Designing an antibody Fv against a Mycolicibacterium DUF861 protein

The starting design is an Fv that rests mainly on its heavy chain, with CDR-H1 lying across a set of strands on the target, a DUF861 domain-containing protein from an unclassified Mycolicibacterium. Nothing here comes from a binding experiment: every structure and outcome is a prediction.

Target: MKGSAMNVAAGQFRLEDAVLEPFELGPDALISGDPKLEIVALHRTADGTVLAGLFRSTPGEYYVSTPGDEVTLVRKGRLIITADDGSVVDVRSGDVYTLAKGVRYTFKVVEDLEDYFVSSNIDGPAS

Starting Fv: VH: QVQLTESGPGLVAPSQSLSITCTVSGFELYFFSVHWVRQPPGKGLEWLVVIQQAGDTFYNSALKSRLSISKDNSKSQVFLKMNSLQTDDTAMYYCARGDPFAYWGQGTTLTVSS VL: DIELTQSPATLSVTPGDSVSLSCRASQSVGDKLHWYQQKSHESPRLLIKYADELLSGIPSRFSGSGSGTDFTLSINSVETEDFGMYFCQQSKGYPLTFGGGTKLEIK

Computed backbone of the complex, before any changes:
């Protein structure tokens, strides 16, 4: 096993200690409102294909496209997600939602949102 | 400790092409957009292009036909290419993380001269 | 494109003076207006985001105000380290644009 090593130590992240940074919402992405978005990476796998993080948004409506396939736990708030085919989900604290890599969604944040997410298949084929 | 560092050719002849690399550390390219901004000597700042988190790109319309941007998330690198260089493309070229631009590279000078 | 016009082009002051720098947009940018300082041979430094939000680590003598089309950067009691160029930048729409700058220089 020459040329690569696996880190086997377990990691720990205290979400309440996380320091989020402002997340840029490009001008073509905003639909309505004046949402303030924040994000932080908590962990990235050594090969870069999986990333876990924390996301926050105040109320507003905007387009979202993600660099990976997402599985997301809503920790706080309410979010309405509309896909281009017109399908709609309405998620609240305790719900889990998913986003497909490279697909554009419309996010309508109804109540101050905090999400814990895992993004996978980053830099891989579109699913 | 967010850091961005530009590297480029320095001196290029007119009509040639430019390639500049921005290498980043301390943050993930799949979380933050990276922009290119240039500044001719003694002049103001001109925004060129952005590559967004998911790979979407938006260009300064005046330069769109000559510019391209791409990135490699796993190498933490963003690439700027500009074709058909002219002497008035002489400038300092910066990469910067997401607007508003709280983090800038130190810049790399491009001189376009015969 | 949204044009930003900064005035005055040059502002000559003595340390201790208070000054205001103007940025006017050709159309409304809401609060999507940011201010940068640039000293000789350095990269720009973000001072104020979203018209009036002072970045951490920036002295409280800097403040911003305005919305829509008219914006002001104020420096209360200029210090010697404040001399340099000041740029405004809008993020309301692509292309992102900068003002032409105001040079703050010692009288």
């Amino acid at each position: 096993m020459k040329g690569s090593a696996m880190n086997v130590a377990a990691g720990q992240f205290r979400l309440e200690d996380a320091v989020l940074e402002p997340f840029e919402l490009g001008p073509d992405a905003l639909i309505s409102g004046d949402p303030k978005l924040e994000i932080v990476a908590l962990h990235r796998t050594a090969d870069g294909t999986v990333l876990a993080g924390l996301f926050r948004s105040t109320p507003g409506e905007y387009y979202v496209s993600t660099p990976g396939d997402e599985v997301t736990l809503v920790r706080k708030g309410r979010l309405i997600i509309t896909a281009d085919d017109g399908s709609v989900v309405d998620v609240r604290s305790g719900d889990v939602y998913t986003l497909a890599k490279g697909v554009r969604y419309t996010f309508k944040v109804v109540e101050d949102l905090e999400d814990y997410f895992v993004s996978s298949n980053i830099d891989g084929p579109a699913s | 400790q967010v850091q961005l560092t530009e590297s480029g050719p320095g001196l290029v002849a007119p009509s040639q092409s430019l390639s500049i690399t921005c290498t980043v550390s301390g943050f993930e390219l799949y979380f933050f957009s990276v922009h290119w901004v240039r500044q001719p000597p003694g002049k103001g700042l001109e925004w060129l292009v952005v590559i967004q988190q998911a790979g979407d790109t938006f260009y300064n319309s005046a330069l769109k036909s000559r510019l391209s941007i791409s990135k490699d998330n796993s190498k933490s690198q963003v690439f700027l290419k500009m074709n058909s260089l002219q002497t008035d493309d002489t400038a300092m070229y910066y990469c910067a993380r997401g607007d508003p631009f709280a983090y800038w590279g130190q810049g790399t000078t491009l001189t376009v001269s015969s | 494109d949204i044009e930003l016009t900064q005035s005055p082009a040059t502002l000559s002051v003595t340390p201790g003076d208070s000054v205001s720098l103007s940025c006017r947009a050709s159309q409304s940018v809401g609060d999507k207006l940011h201010w940068y300082q640039q000293k000789s041979h350095e990269s720009p430094r973000l001072l104020i985001k979203y018209a009036d939000e002072l970045l951490s680590g920036i002295p409280s003598r800097f403040s911003g105000s305005g919305s829509g089309t008219d914006f002001t950067l104020s420096i209360n009691s200029v210090e010697t380290e404040d001399f340099g160029m000041y740029f405004c930048q809008q993020s309301k729409g692509y292309p992102l644009t900068f003002g032409g700058g105001t040079k703050l220089e010692i009288k």

Numbering is sequential along each chain. Antibody residues are marked VH or VL, and unmarked residues belong to the target.

VH Phe31 sits on a hydrophobic patch of Ile39, Val40, Ala41, Leu51 and Phe117. Nearby, VH Glu28 forms a salt bridge with Arg44, and VH Tyr30 lies between Arg44 and Pro67. A target loop runs past the other CDRs, where VH Arg97 pairs with Glu21 and VL Tyr94 covers Pro27 and Asp28. Each mutant is built on the best design so far, the baseline, and compared with it.

1. VH D99N with VL Y94R/L96F. VH Asp99 grazes Glu24, VL Tyr94 packs against Pro27 and Asp28, and VL Leu96 brushes Pro27. The mutant scores far below the baseline, with no reliable binding pose. Losing the aromatic ring over the proline may hurt, as may crowding at VL 96, but the mutations cannot be separated.

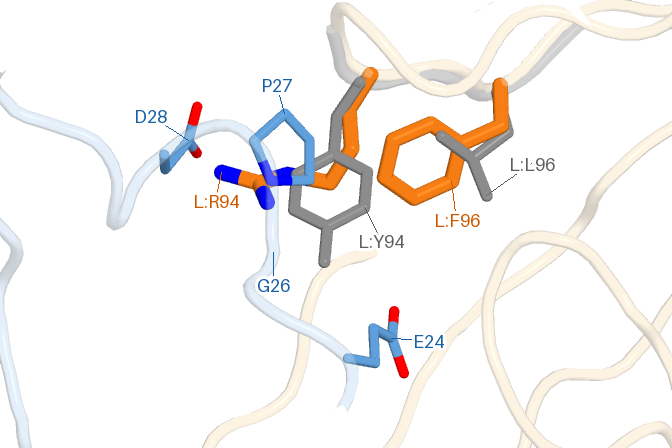
VL Y94R/L96F overlaid on the baseline pose near Glu24, Pro27 and Asp28, with old side chains gray, new ones orange and target residues blue. Here and below, any dashes link polar atoms that lie close in one sampled model; some don't hold up in repeat predictions, and the text doesn't count them.

2. VH Y30W with VL D31F/G93N. VH Tyr30 hydrogen-bonds to Arg44 and the Gly48 backbone, and packs against Arg44, Leu51, Pro67 and Ile122. VL Asp31 has no stable contact, and VL Gly93 only skims Pro27. The result is level with the baseline. Tryptophan keeps the packing without the hydrogen bonds, suggesting that those bonds matter little. The VL positions gain nothing.

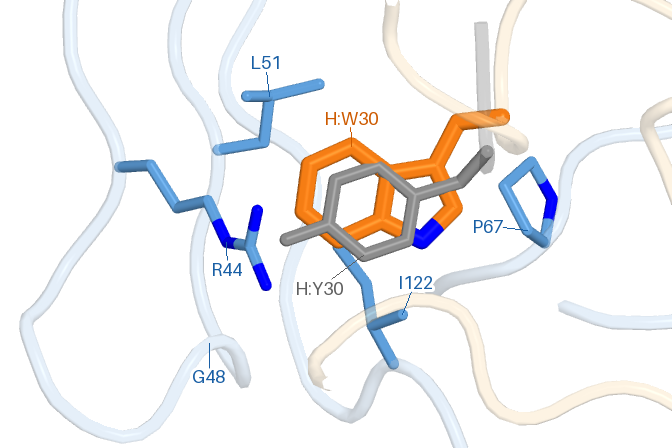
VH Y30W among Arg44, Gly48, Leu51, Pro67 and Ile122.

3. VL K92N/G93N. Both original residues make only glancing contact with Pro27. This mutant scores about the same as the baseline. The asparagines are just as peripheral, which probably explains the tolerance, and the VH Tyr30 hydrogen bond to Arg44 disappears at no evident cost.

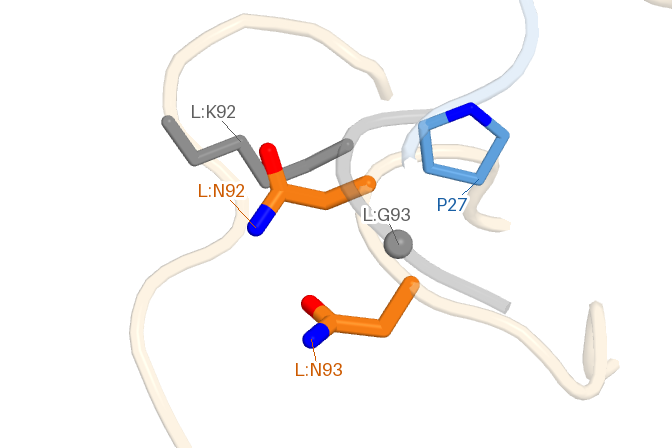
VL K92N/G93N beside Pro27.

4. VH F31L. The phenylalanine covers the hydrophobic patch from Ile39 to Phe117. The mutant scores above the baseline and replaces it. Leucine packs against Ile39, Ala41 and Leu51. Elsewhere, VH Gln52 gains a hydrogen bond to Asp28, and VH Asn73 lets go of Asp123. As the only mutation, leucine earns the credit, perhaps because a smaller, flexible hydrophobe lets the Fv settle more comfortably.

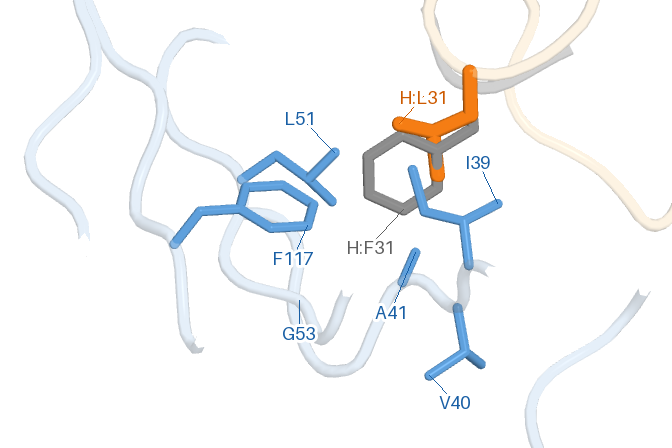
VH F31L against Ile39, Val40, Ala41, Leu51 and Phe117.

5. VH F58Y with VL K92P. VH Phe58 packs against Asp28, while VL Lys92 is at the edge of Pro27. No dependable pose emerges, and the mutant scores far below the baseline. Proline could distort CDR-L3, or the added hydroxyl may not fit at VH 58.

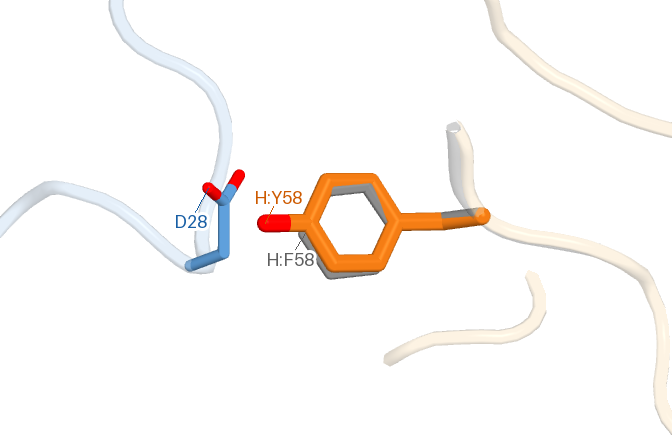
VH F58Y overlaid on the baseline pose next to Asp28.

6. VH L31N/F58Y with VL K92Q. These replace the leucine on the hydrophobic patch, the phenylalanine against Asp28 and the lysine near Pro27. The combination scores far below the baseline and has no credible pose. An amide on the patch would shed water without finding good partners, a likely penalty. VH F58Y also appears in both this mutant and the previous one, making it suspect, though it is never tested alone.

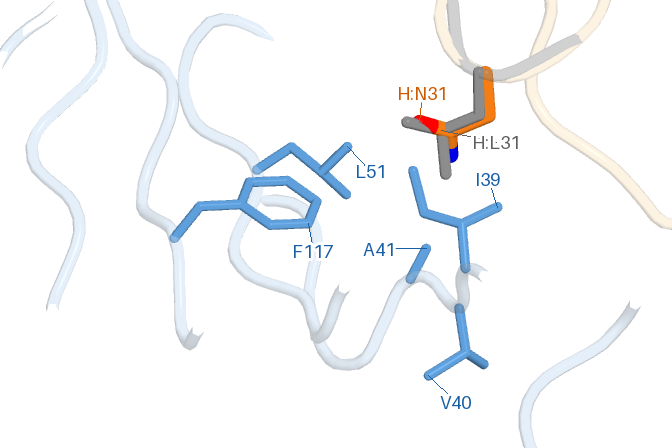
VH L31N overlaid on the baseline pose, facing Ile39, Val40, Ala41, Leu51 and Phe117.

7. VH L31W with VL K32S/S91L. VH Leu31 occupies the patch, VL Lys32 forms a salt bridge with Asp34, and VL Ser91 lightly touches Pro27. The score falls far below the baseline, and the pose becomes uncertain. Tryptophan may be too bulky for a site that prefers leucine to phenylalanine. Serine also cannot supply the salt bridge, so the blame may be shared.

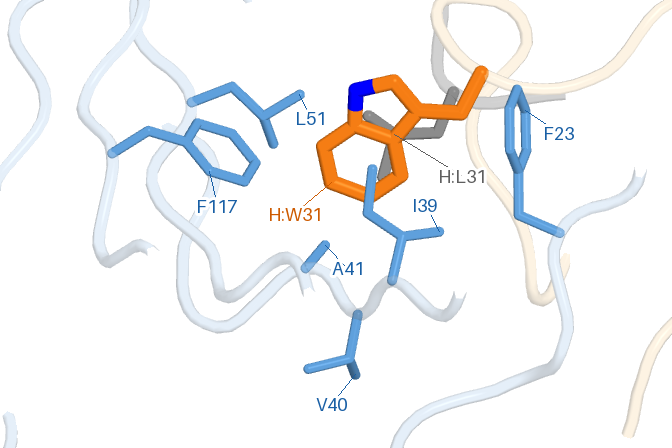
VH L31W with Phe23, Ile39, Val40, Ala41, Leu51 and Phe117.

8. VH Y30K/R97Q. VH Tyr30 packs between Arg44, Leu51, Pro67 and Ile122, and VH Arg97 pairs with Glu21. This pair scores far below the baseline, leaving no trustworthy pose. Both changes look electrostatically unfavorable: lysine would bring a positive charge near Arg44, and glutamine removes the countercharge for Glu21.

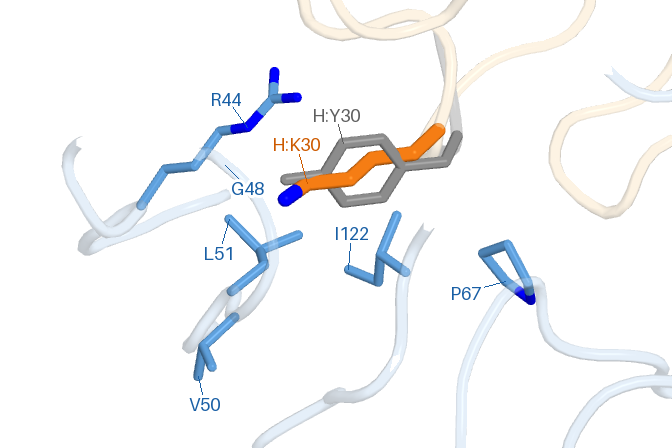
VH Y30K overlaid on the baseline pose near Arg44, Leu51, Pro67 and Ile122.

9. VH L31F/Q53W. The leucine lies on Ile39, Ala41 and Leu51, and the glutamine on Phe23. The mutant scores far below the baseline. Phenylalanine recovers its original contacts and tryptophan reaches Pro67 as well as Phe23, while VH Phe32 loses Ile39. Undoing mutant 4 presumably accounts for part of the drop, and the tryptophan may add crowding. More contact does not guarantee a better fit.

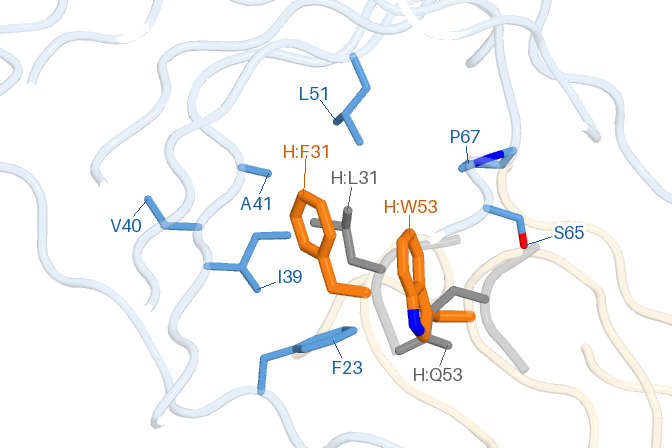
VH L31F/Q53W around Phe23, Ile39, Ala41, Leu51 and Pro67.

10. VH Y30L/G55M. VH Tyr30 rests on Arg44, Leu51, Pro67 and Ile122, whereas VH Gly55 has no lasting contact. The score is essentially unchanged. Leucine reaches the same target residues and methionine finds no partner, so VH 30 does not seem to need an aromatic ring.

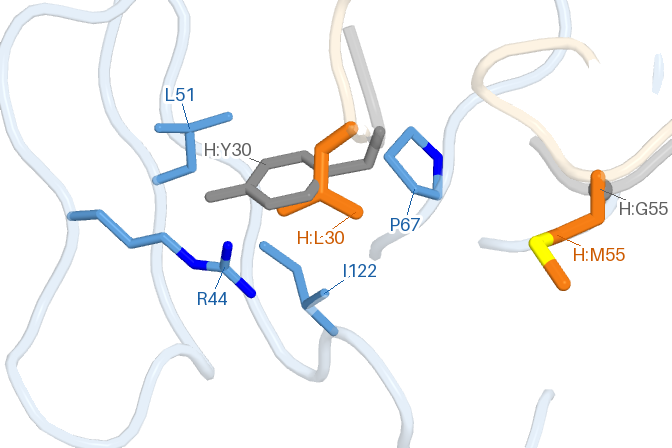
VH Y30L/G55M with Arg44, Leu51, Pro67 and Ile122.

11. VL Y50L/Y94H. VL Tyr50 packs against and hydrogen-bonds to Glu24. VL Tyr94 covers Pro27 and Asp28, hydrogen-bonding to the latter. Together the mutations score below the baseline. Leucine has no stable contact, histidine keeps the tyrosine's interactions, and VH Gln52 loses its bond to Asp28. The cost could come from releasing Glu24 or from a smaller, more polar ring over Pro27.

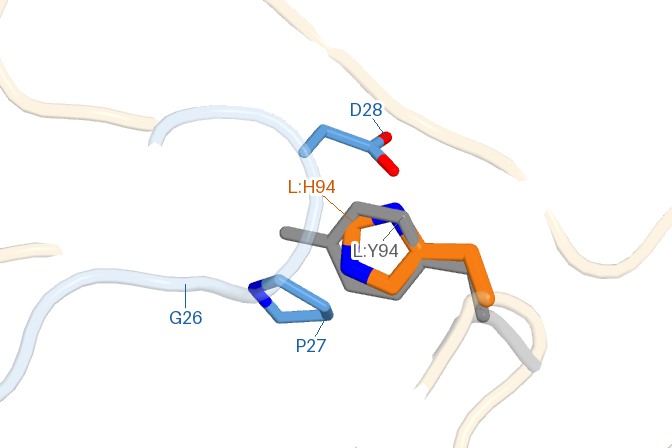
VL Y94H beside Gly26, Pro27 and Asp28.

12. VH D56Q with VL Y50P/Y94G. VH Asp56 grazes Ser65, and the two VL tyrosines hold Glu24 and the Pro27–Asp28 stretch. This one scores far below the baseline. Glutamine and proline make no consistent contact, and glycine offers only a backbone hydrogen bond to Asp28. Contacts along the loop rearrange, with VH His35 and the VH Asp99 backbone bonding to Glu24 and VH Phe58 shifting to Pro27. These apparently cannot make up for losing both rings.

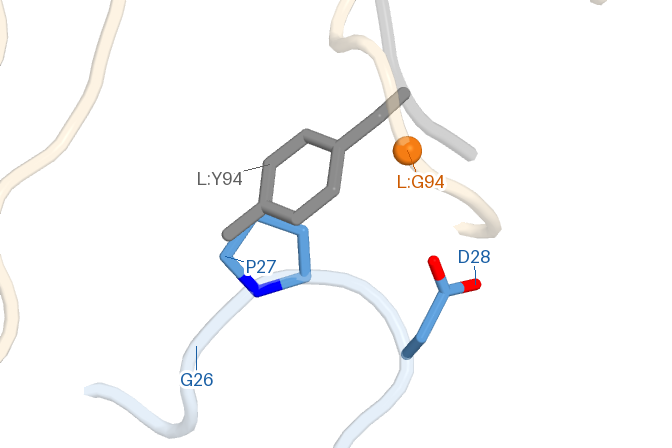
VL Y94G beside Gly26, Pro27 and Asp28.

13. VH Y30T with VL Y50L. The VH tyrosine spans Arg44, Leu51, Pro67 and Ile122, and the VL tyrosine engages Glu24. The mutant scores above the baseline, and both mutations carry forward. Threonine touches only Pro67 and Ile122, while leucine brushes Glu24 and Lys36. These reduced contacts do not explain the gain. Since VL Y50L also occurs in mutant 11, the histidine now looks the likelier problem there.

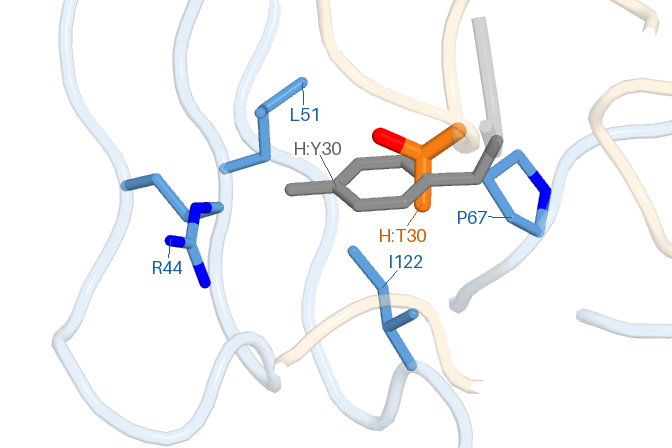
VH Y30T with Arg44, Leu51, Pro67 and Ile122.

14. VH E28D. The glutamate forms a salt bridge with Arg44 and packs against Arg44 and Leu51. The mutant ties with the baseline, near enough, and is not kept. Aspartate preserves the bridge but loses the packing, which suggests that charge matters more than length here.

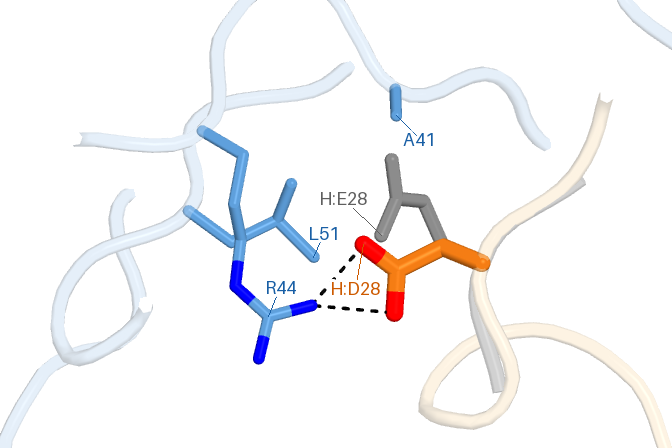
VH E28D near Ala41, Arg44 and Leu51.

15. VH E28D/Q52E/D99L. VH Glu28 pairs with Arg44, VH Gln52 hydrogen-bonds to the target's Asp28, and VH Asp99 just reaches Glu24. The triple mutant scores above the baseline and takes its place. VH Asp28 keeps both bridge and packing. VH Leu99 packs against Glu24 and makes a backbone-to-backbone hydrogen bond with it, and VL Leu50 now packs there too. VH Glu52, however, sits near the like-charged target Asp28, which loses its bond to VL Tyr94. Replacing an acid beside Glu24 with a hydrophobe is the most plausible benefit, although that mutation is not isolated.

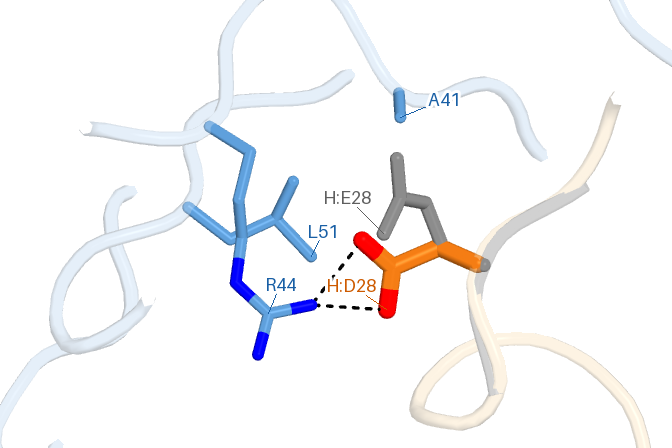
VH E28D with Ala41, Arg44 and Leu51.

16. VH L31A with VL G93D. In this baseline, VH Leu31 reaches the whole patch, including Val40 and Phe117, and VL Gly93 skims Pro27. The mutant scores below the baseline. Alanine touches only Ile39, the aspartate stays peripheral, and VL Glu53 loses a salt bridge with Lys36. An underfilled patch is the likely cause, though the added charge may contribute.

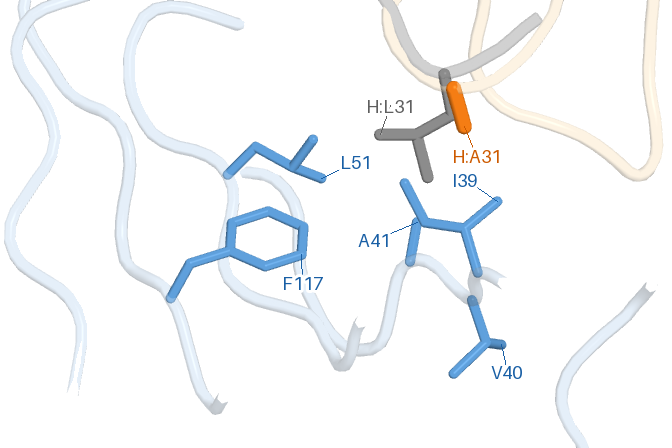
VH L31A facing Ile39, Val40, Ala41, Leu51 and Phe117.

The best design is mutant 15, carrying VH E28D/Y30T/F31L/Q52E/D99L and VL Y50L. It scores far above the starting Fv and has a confidently predicted interface.

Final Fv: VH: QVQLTESGPGLVAPSQSLSITCTVSGFDLTLFSVHWVRQPPGKGLEWLVVIEQAGDTFYNSALKSRLSISKDNSKSQVFLKMNSLQTDDTAMYYCARGLPFAYWGQGTTLTVSS VL: DIELTQSPATLSVTPGDSVSLSCRASQSVGDKLHWYQQKSHESPRLLIKLADELLSGIPSRFSGSGSGTDFTLSINSVETEDFGMYFCQQSKGYPLTFGGGTKLEIK

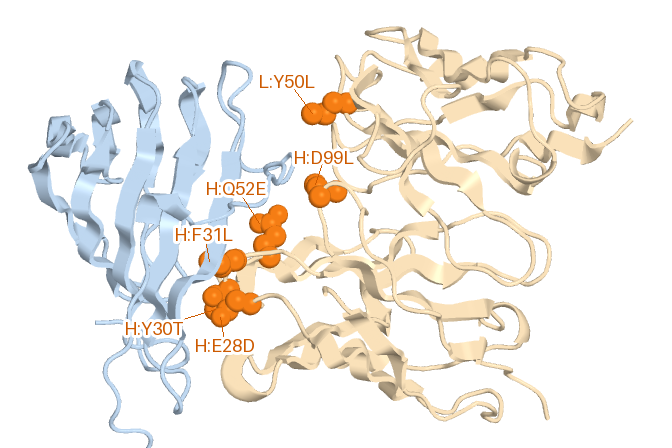
The final complex, with the target pale blue, the Fv pale orange and side chains that differ from the start as orange spheres.

For this target, the predictions favor a medium-sized hydrophobe at VH 31, on the patch around Ile39 and Leu51. Leucine beats phenylalanine directly, and mutants carrying alanine, asparagine or tryptophan there all score lower. The favored design also has complementary charges: an acid at VH 28 for Arg44, VH Arg97 for Glu21, VL Lys32 for Asp34 and VL Glu53 for Lys36. Along the target loop, it places leucines at VH 99 and VL 50 against Glu24, VL Tyr94 over Pro27, and VH Phe58 against Asp28. VH 30 accepts neutral side chains of varied size, with threonine in the best design.

The predictions argue against lysine near Arg44, extra bulk at VH 53, removing salt bridges, replacing VL Tyr94 and putting proline into the light-chain CDRs, although all of these warnings come from combined mutations. VH Glu52 is carried along beside a like charge, so its presence is no evidence that the target wants an acid there.